Student: The target is a DUF1905 domain-containing protein from an Acidimicrobiia bacterium.

Target sequence: MTDRDGGAGYSFSGRLFQTETEAAWVFVGLPAEAADEIAEATTPGRGFGSIRVTARIGSTEWQTSLFPSREFGTYLLPIKRAVRERERIDTGESADVWICLIEQ

Starting nanobody, numbered sequentially: QVQLQESGGGLVQAGGSLRLSCAASGSPIEDNIFTWYRQAPGKQREWVATMFSQSDAEYASSVEGRFTLSRDNAKNTVYLQMNSLKPEDTAVYYCNLFSGVTAYWGQGTQVTVSS

The two are predicted to dock like this:
Amino acid sequence: MTDRDGGAGYSFSGRLFQTETEAAWVFVGLPAEAADEIAEATTPGRGFGSIRVTARIGSTEWQTSLFPSREFGTYLLPIKRAVRERERIDTGESADVWICLIEQ
Amino acid sequence: QVQLQESGGGLVQAGGSLRLSCAASGSPIEDNIFTWYRQAPGKQREWVATMFSQSDAEYASSVEGRFTLSRDNAKNTVYLQMNSLKPEDTAVYYCNLFSGVTAYWGQGTQVTVSS
Repeated sequence: MTDRDGGAGYSFSGRLFQTETEAAWVFVGLPAEAADEIAEATTPGRGFGSIRVTARIGSTEWQTSLFPSREFGTYLLPIKRAVRERERIDTGESADVWICLIEQ
Repeated sequence: QVQLQESGGGLVQAGGSLRLSCAASGSPIEDNIFTWYRQAPGKQREWVATMFSQSDAEYASSVEGRFTLSRDNAKNTVYLQMNSLKPEDTAVYYCNLFSGVTAYWGQGTQVTVSS
């Protein structure tokens, strides 16, 4: 995918895991290096808000947000059901993920 | 302090429509995951729909195609448009805001669908 919005791209491999929230959302955590770069590339400001990104796994690309997590010490990327079904991945498996910041 | 205020519930005939609102204060809606849940008397709370971001939403199979999420960032408000309502949709509807660390809940708004 050509980056037409001028955002920073980062690729990593991450394991899908499920939270204990009522919705039981599935996430991957960013590696520390990617999290540090994203934190530096965004305005640290008055709080820890979500960071808007384009994400890609395999052939599926979608726009979503990274959410900071004190518990995991990094940003979490939600991997919604539609993406998991299309790419045939599930909790416990690893995926190659590409993300790119979009205008905040 | 983040606070959520739901509105738009009421009594409607089967086949009708309602639009629920969840107005947030204390945090921009675009920085949060918003979820609607519902709870009928004597039943467990049920997930209805989640807005992960501006263009990223999912719906429970029981409401997909009938319910639509949207938002108005200027009013800091998320909406749930509920069409083709059925008696089975009768419940108290709660909005939930998740900021990656803390979940906040609204007070709930009653939706009653008569046959």

Tutor: Every structure and outcome here is a computational prediction, with no assay behind it.

Student: Is F98M in the binder a help, a hindrance, or neither?

Tutor: Neither, by prediction. In CDR3, F98 rests against the target's W25, whereas methionine reaches A23. Binder I33 loses W25 while binder W47 gains it, so rearranged packing may compensate. The starting design remains the current lead.

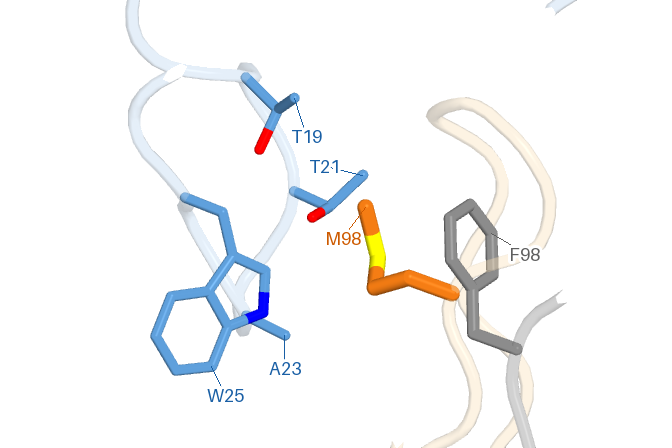
F98M near target T19, T21, A23 and W25, with the old side chain gray, the new one orange and target residues blue. Dashes in these pictures mark polar contacts in a single prediction; only those that persist from model to model count as bonds in the text.

Student: Would I33F/E58A beat the current lead?

Tutor: Probably not; its predicted binding falls far short. I33 in CDR1 packs against target W25 and F67. E58 in CDR2 lies against target K80 and R81 and hydrogen-bonds to the backbone of R81 and A82. The mutant has no reliable placement, and either added bulk at 33 or the missing carboxylate could be responsible.

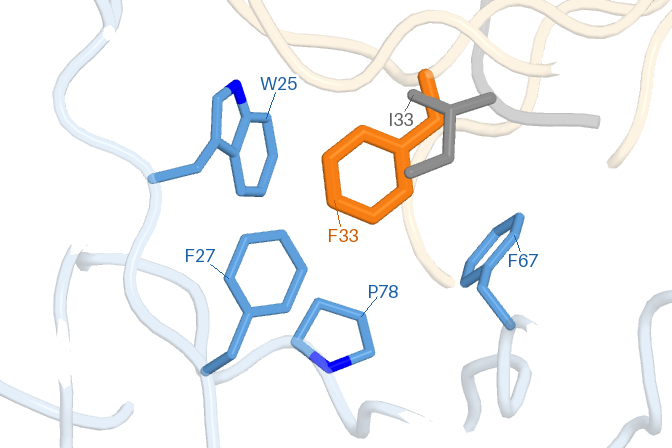
I33F beside target W25, F27, F67 and P78.

Student: Does S55N/S99D retain, exceed, or fall short of the current lead's binding?

Tutor: It is predicted to retain it. Asparagine preserves the serine's hydrogen bond from CDR2 to target Q63, and CDR3 position 99 only grazes target P68 either way. New contacts elsewhere bring no clear gain, so neither edit is kept.

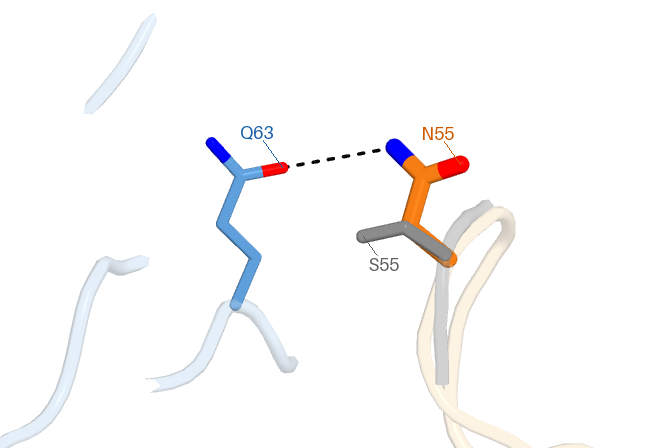
S55N beside target Q63.

Student: Does D31Q/S55F enhance binding?

Tutor: No, predicted binding is essentially unaltered. CDR1 residue 31 gives up a backbone hydrogen bond to target S50, and phenylalanine at 55 loses the bond to target Q63. Both new residues merely brush the surface, suggesting those bonds are dispensable.

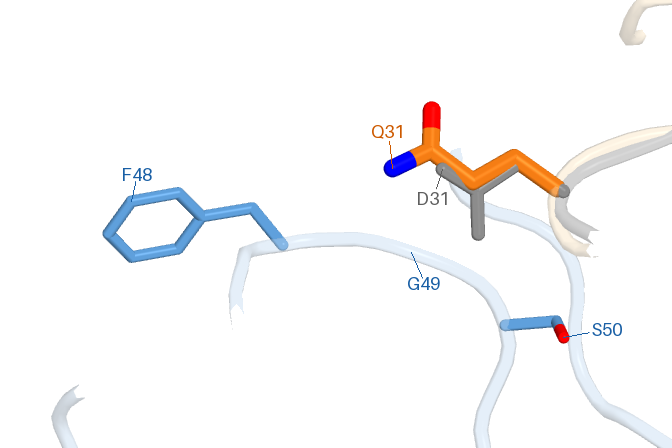
D31Q near target F48, G49 and S50.

Student: What does N32I/E58Q do to complex formation?

Tutor: It is predicted to be strongly disfavoured, with no dependable binding arrangement. N32 in CDR1 only skims target S50 and F67, so I suspect the loss of E58's charge beside target K80 and R81, though this pair cannot establish that.

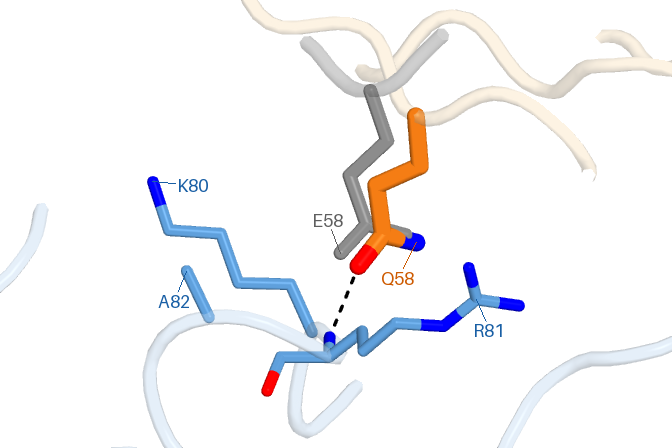
E58Q beside target K80, R81 and A82.

Student: What is your verdict on S53N?

Tutor: A predicted help. In CDR2, serine simply sits against target T64. Asparagine keeps that contact and adds hydrogen bonds to the T64 backbone and to S65. Its longer amide, both donor and acceptor, seems well suited to this polar strand. Framework Y37 also picks up target A23. This mutant becomes the current lead.

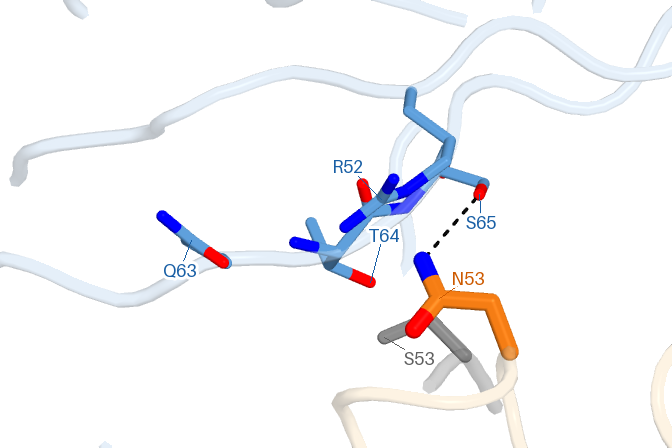
S53N near target R52, Q63, T64 and S65.

Student: If F52R were built, would it outdo the current lead?

Tutor: Probably not; it is expected to bind far worse. The CDR2 phenylalanine nestles against target W25, P78 and K80. Arginine would bring positive charge to a greasy patch beside a lysine, which may be why no convincing complex emerges.

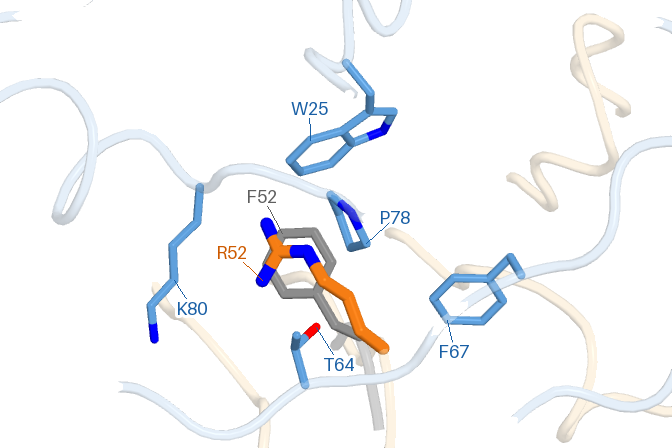
F52R among target W25, T64, F67, P78 and K80.

Student: Does D31E/F98N match, exceed, or fall short of the current lead?

Tutor: It falls short in predicted binding. D31 contacts target G49 and hydrogen-bonds to the S50 backbone, while glutamate only skirts that loop. F98 now covers target T19, W25 and F27, but asparagine keeps just W25. Shrinking that hydrophobic cover is a plausible cause, although the edits are not separated.

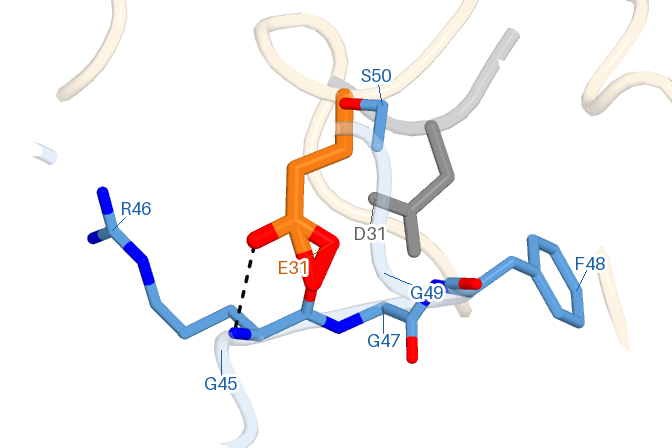
D31E near target R46, F48, G49 and S50.

Student: Does T50W/V101K strengthen binding?

Tutor: No, predicted binding drops sharply, and the placement becomes uncertain. T50 in CDR2 touches target W25, where tryptophan might not fit. V101 in CDR3 leans on target E71, so lysine looks attractive by charge, yet the pair shows no benefit. Either edit could be at fault.

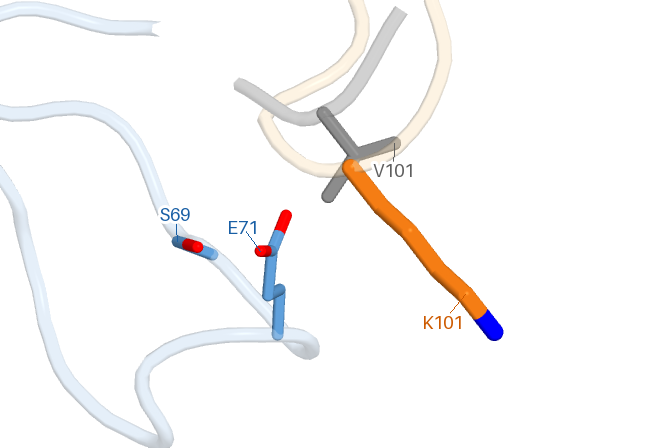
V101K near target S69 and E71.

Student: How does D31R/E58T affect complex formation?

Tutor: The prediction is heavily against it, leaving no trustworthy structure to inspect. Arginine reverses the charge beside target G49 and S50, while threonine is short and neutral where E58 reaches the backbone of target R81 and A82. Position 58 is again a suspect, and again has company.

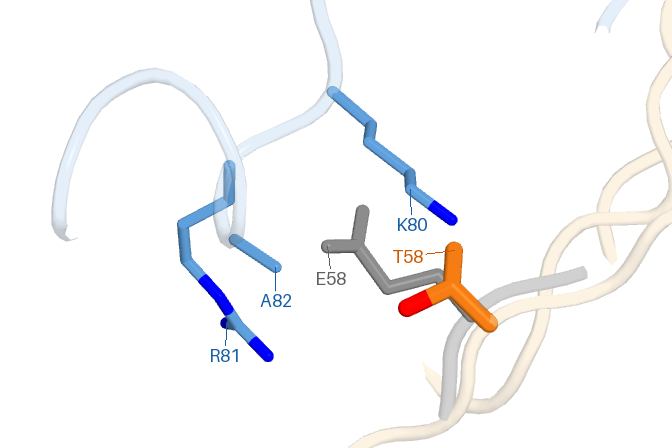
E58T beside target K80, R81 and A82.

Student: And E58Q alone: help, hindrance, or neither?

Tutor: A large predicted hindrance, with no settled binding mode. Glutamine is nearly glutamate's shape, so this points to the charge. A carboxylate suits the backbone NH groups of target R81 and A82, at the start of a helix, and complements the positive K80 and R81.

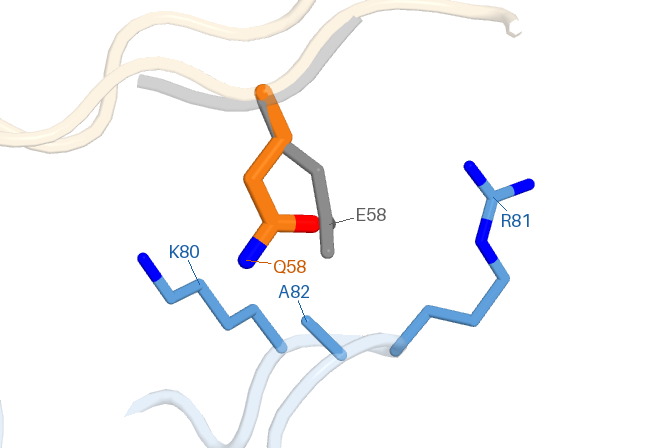
E58Q next to target K80, R81 and A82.

Student: Would F52I/E58D come out ahead of the current lead?

Tutor: Probably not; predicted binding is weaker, though the complex holds together. Isoleucine keeps target W25 and P78 but loses K80. Aspartate bonds to the backbone of target R81 and forms a salt bridge with its side chain, but misses K80 and A82. Binder D31 and F98 shed contacts too. Keeping hydrophobicity and charge may preserve the docking, with shorter side chains fitting less well.

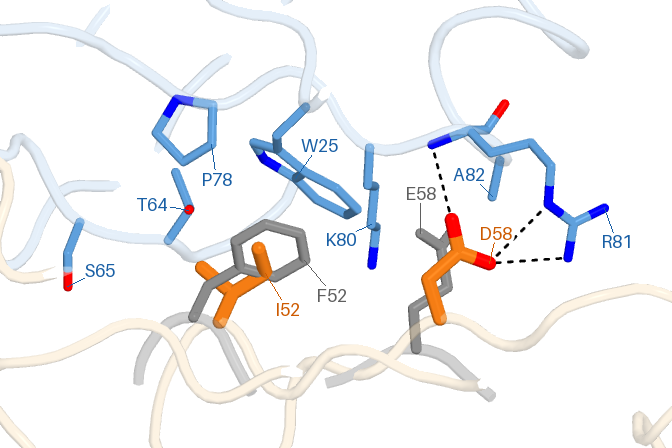
F52I/E58D near target W25, P78, K80, R81 and A82.

Student: Where does D31T/I33M stand against the current lead?

Tutor: It is expected to retain binding, without a gain worth keeping. Threonine stays against target G49 but drops the bond to S50. Methionine covers target W25, F27 and F67 just as isoleucine does, so a flexible hydrophobic chain appears to serve equally well.

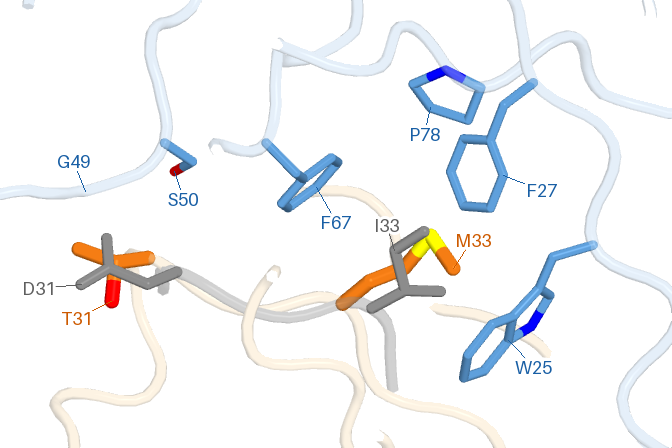
D31T/I33M near target W25, F27, G49, S50 and F67.

Student: Does G100D/V101L improve binding?

Tutor: Yes, predicted binding rises greatly. G100 in CDR3 hardly meets the target. Aspartate there hydrogen-bonds to target S69 and the R70 backbone and forms a salt bridge with R70. Leucine keeps valine's contact with target E71 and extends to F72. Polar pairing and hydrophobic reach may both contribute, and both edits join S53N in the current lead.

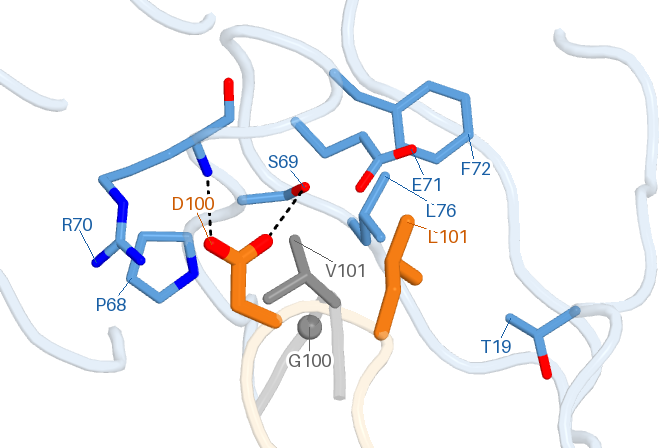
G100D/V101L near target S69, R70, E71 and F72.

Student: What do you predict for complex formation with I33D?

Tutor: It is strongly disfavoured, and the model finds no credible docking. Isoleucine lies against the rings of target W25, F27 and F67. Aspartate there would probably lose its surrounding water without gaining a charged partner.

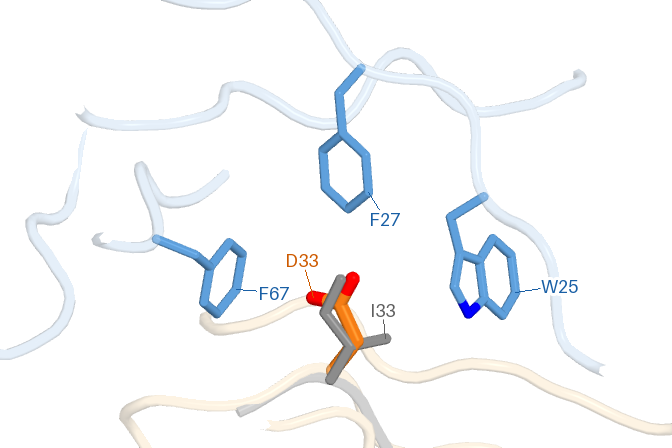
I33D beside target W25, F27 and F67.

Student: Does E58Y help, hinder, or do neither?

Tutor: It hinders badly in the prediction, which cannot place the binder with confidence. Tyrosine can hydrogen-bond, but it is bulky and neutral, and seemingly cannot replace the carboxylate at target K80, R81 and A82.

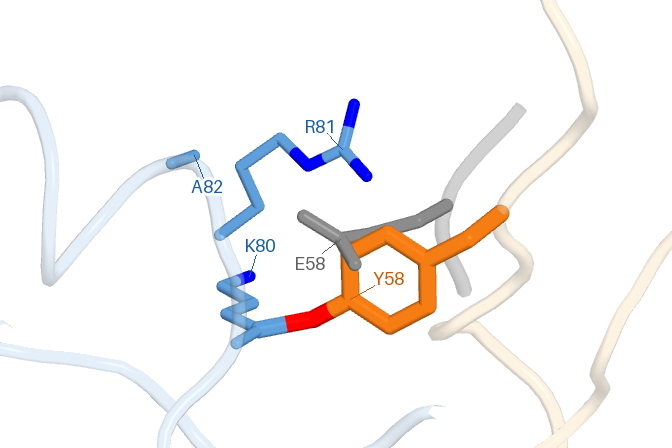
E58Y beside target K80, R81 and A82.

Student: Would S55L beat the current lead?

Tutor: Probably not; they are predicted to be even. Serine by now only grazes target Q63, and leucine rests against it without clear benefit. That fits a tolerant position at the rim, so serine stays.

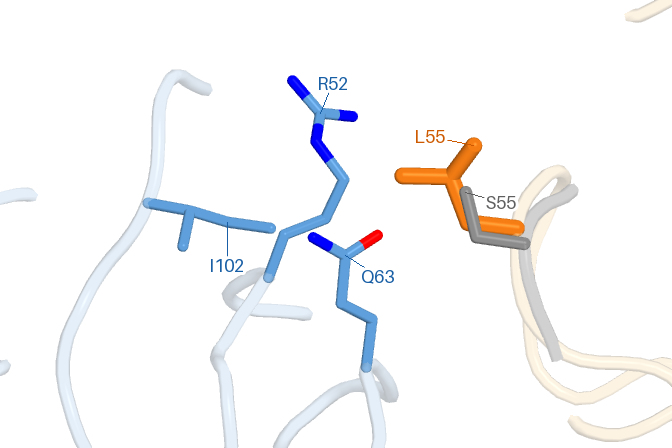
S55L near target R52, Q63 and I102.

Student: Which design is best overall?

Tutor: The one carrying S53N/G100D/V101L, whose modelled interface is confident and whose predicted binding is far better than the starting design's.

Final sequence: QVQLQESGGGLVQAGGSLRLSCAASGSPIEDNIFTWYRQAPGKQREWVATMFNQSDAEYASSVEGRFTLSRDNAKNTVYLQMNSLKPEDTAVYYCNLFSDLTAYWGQGTQVTVSS

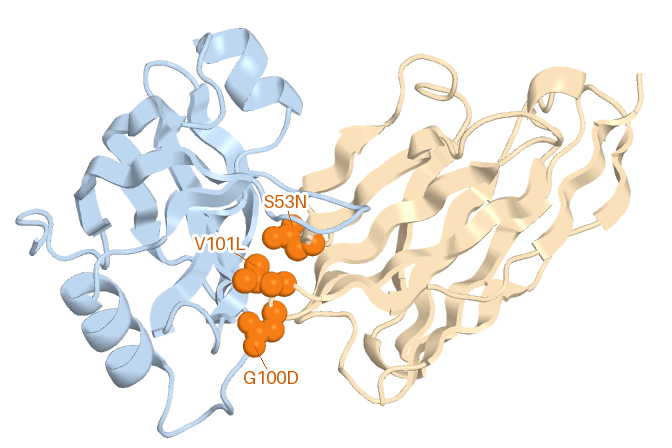
The final complex, with the target pale blue, the binder pale orange and side chains that differ from the start as orange spheres.

Student: So what does this target want from a binder?

Tutor: The predictions favor hydrophobic cover over the target's W25, F27, F67 and P78. On the binder, that means isoleucine or methionine at 33, phenylalanine at 52, and phenylalanine or perhaps methionine at 98.

Around that patch they favor acids facing the target's basic residues: binder E58 at the backbone of R81 and A82, and D100 at R70, accompanied by L101 against F72. Binder D56 also pairs with target K80, though it is never varied. Asparagine at 53 suits the target's T64 and S65.

Binder positions 31, 55 and 99 accept some substitutions but show no gain. The predictions argue most clearly against putting aspartate at 33 or arginine at 52, both charges in the hydrophobic patch, and against removing the negative charge at 58.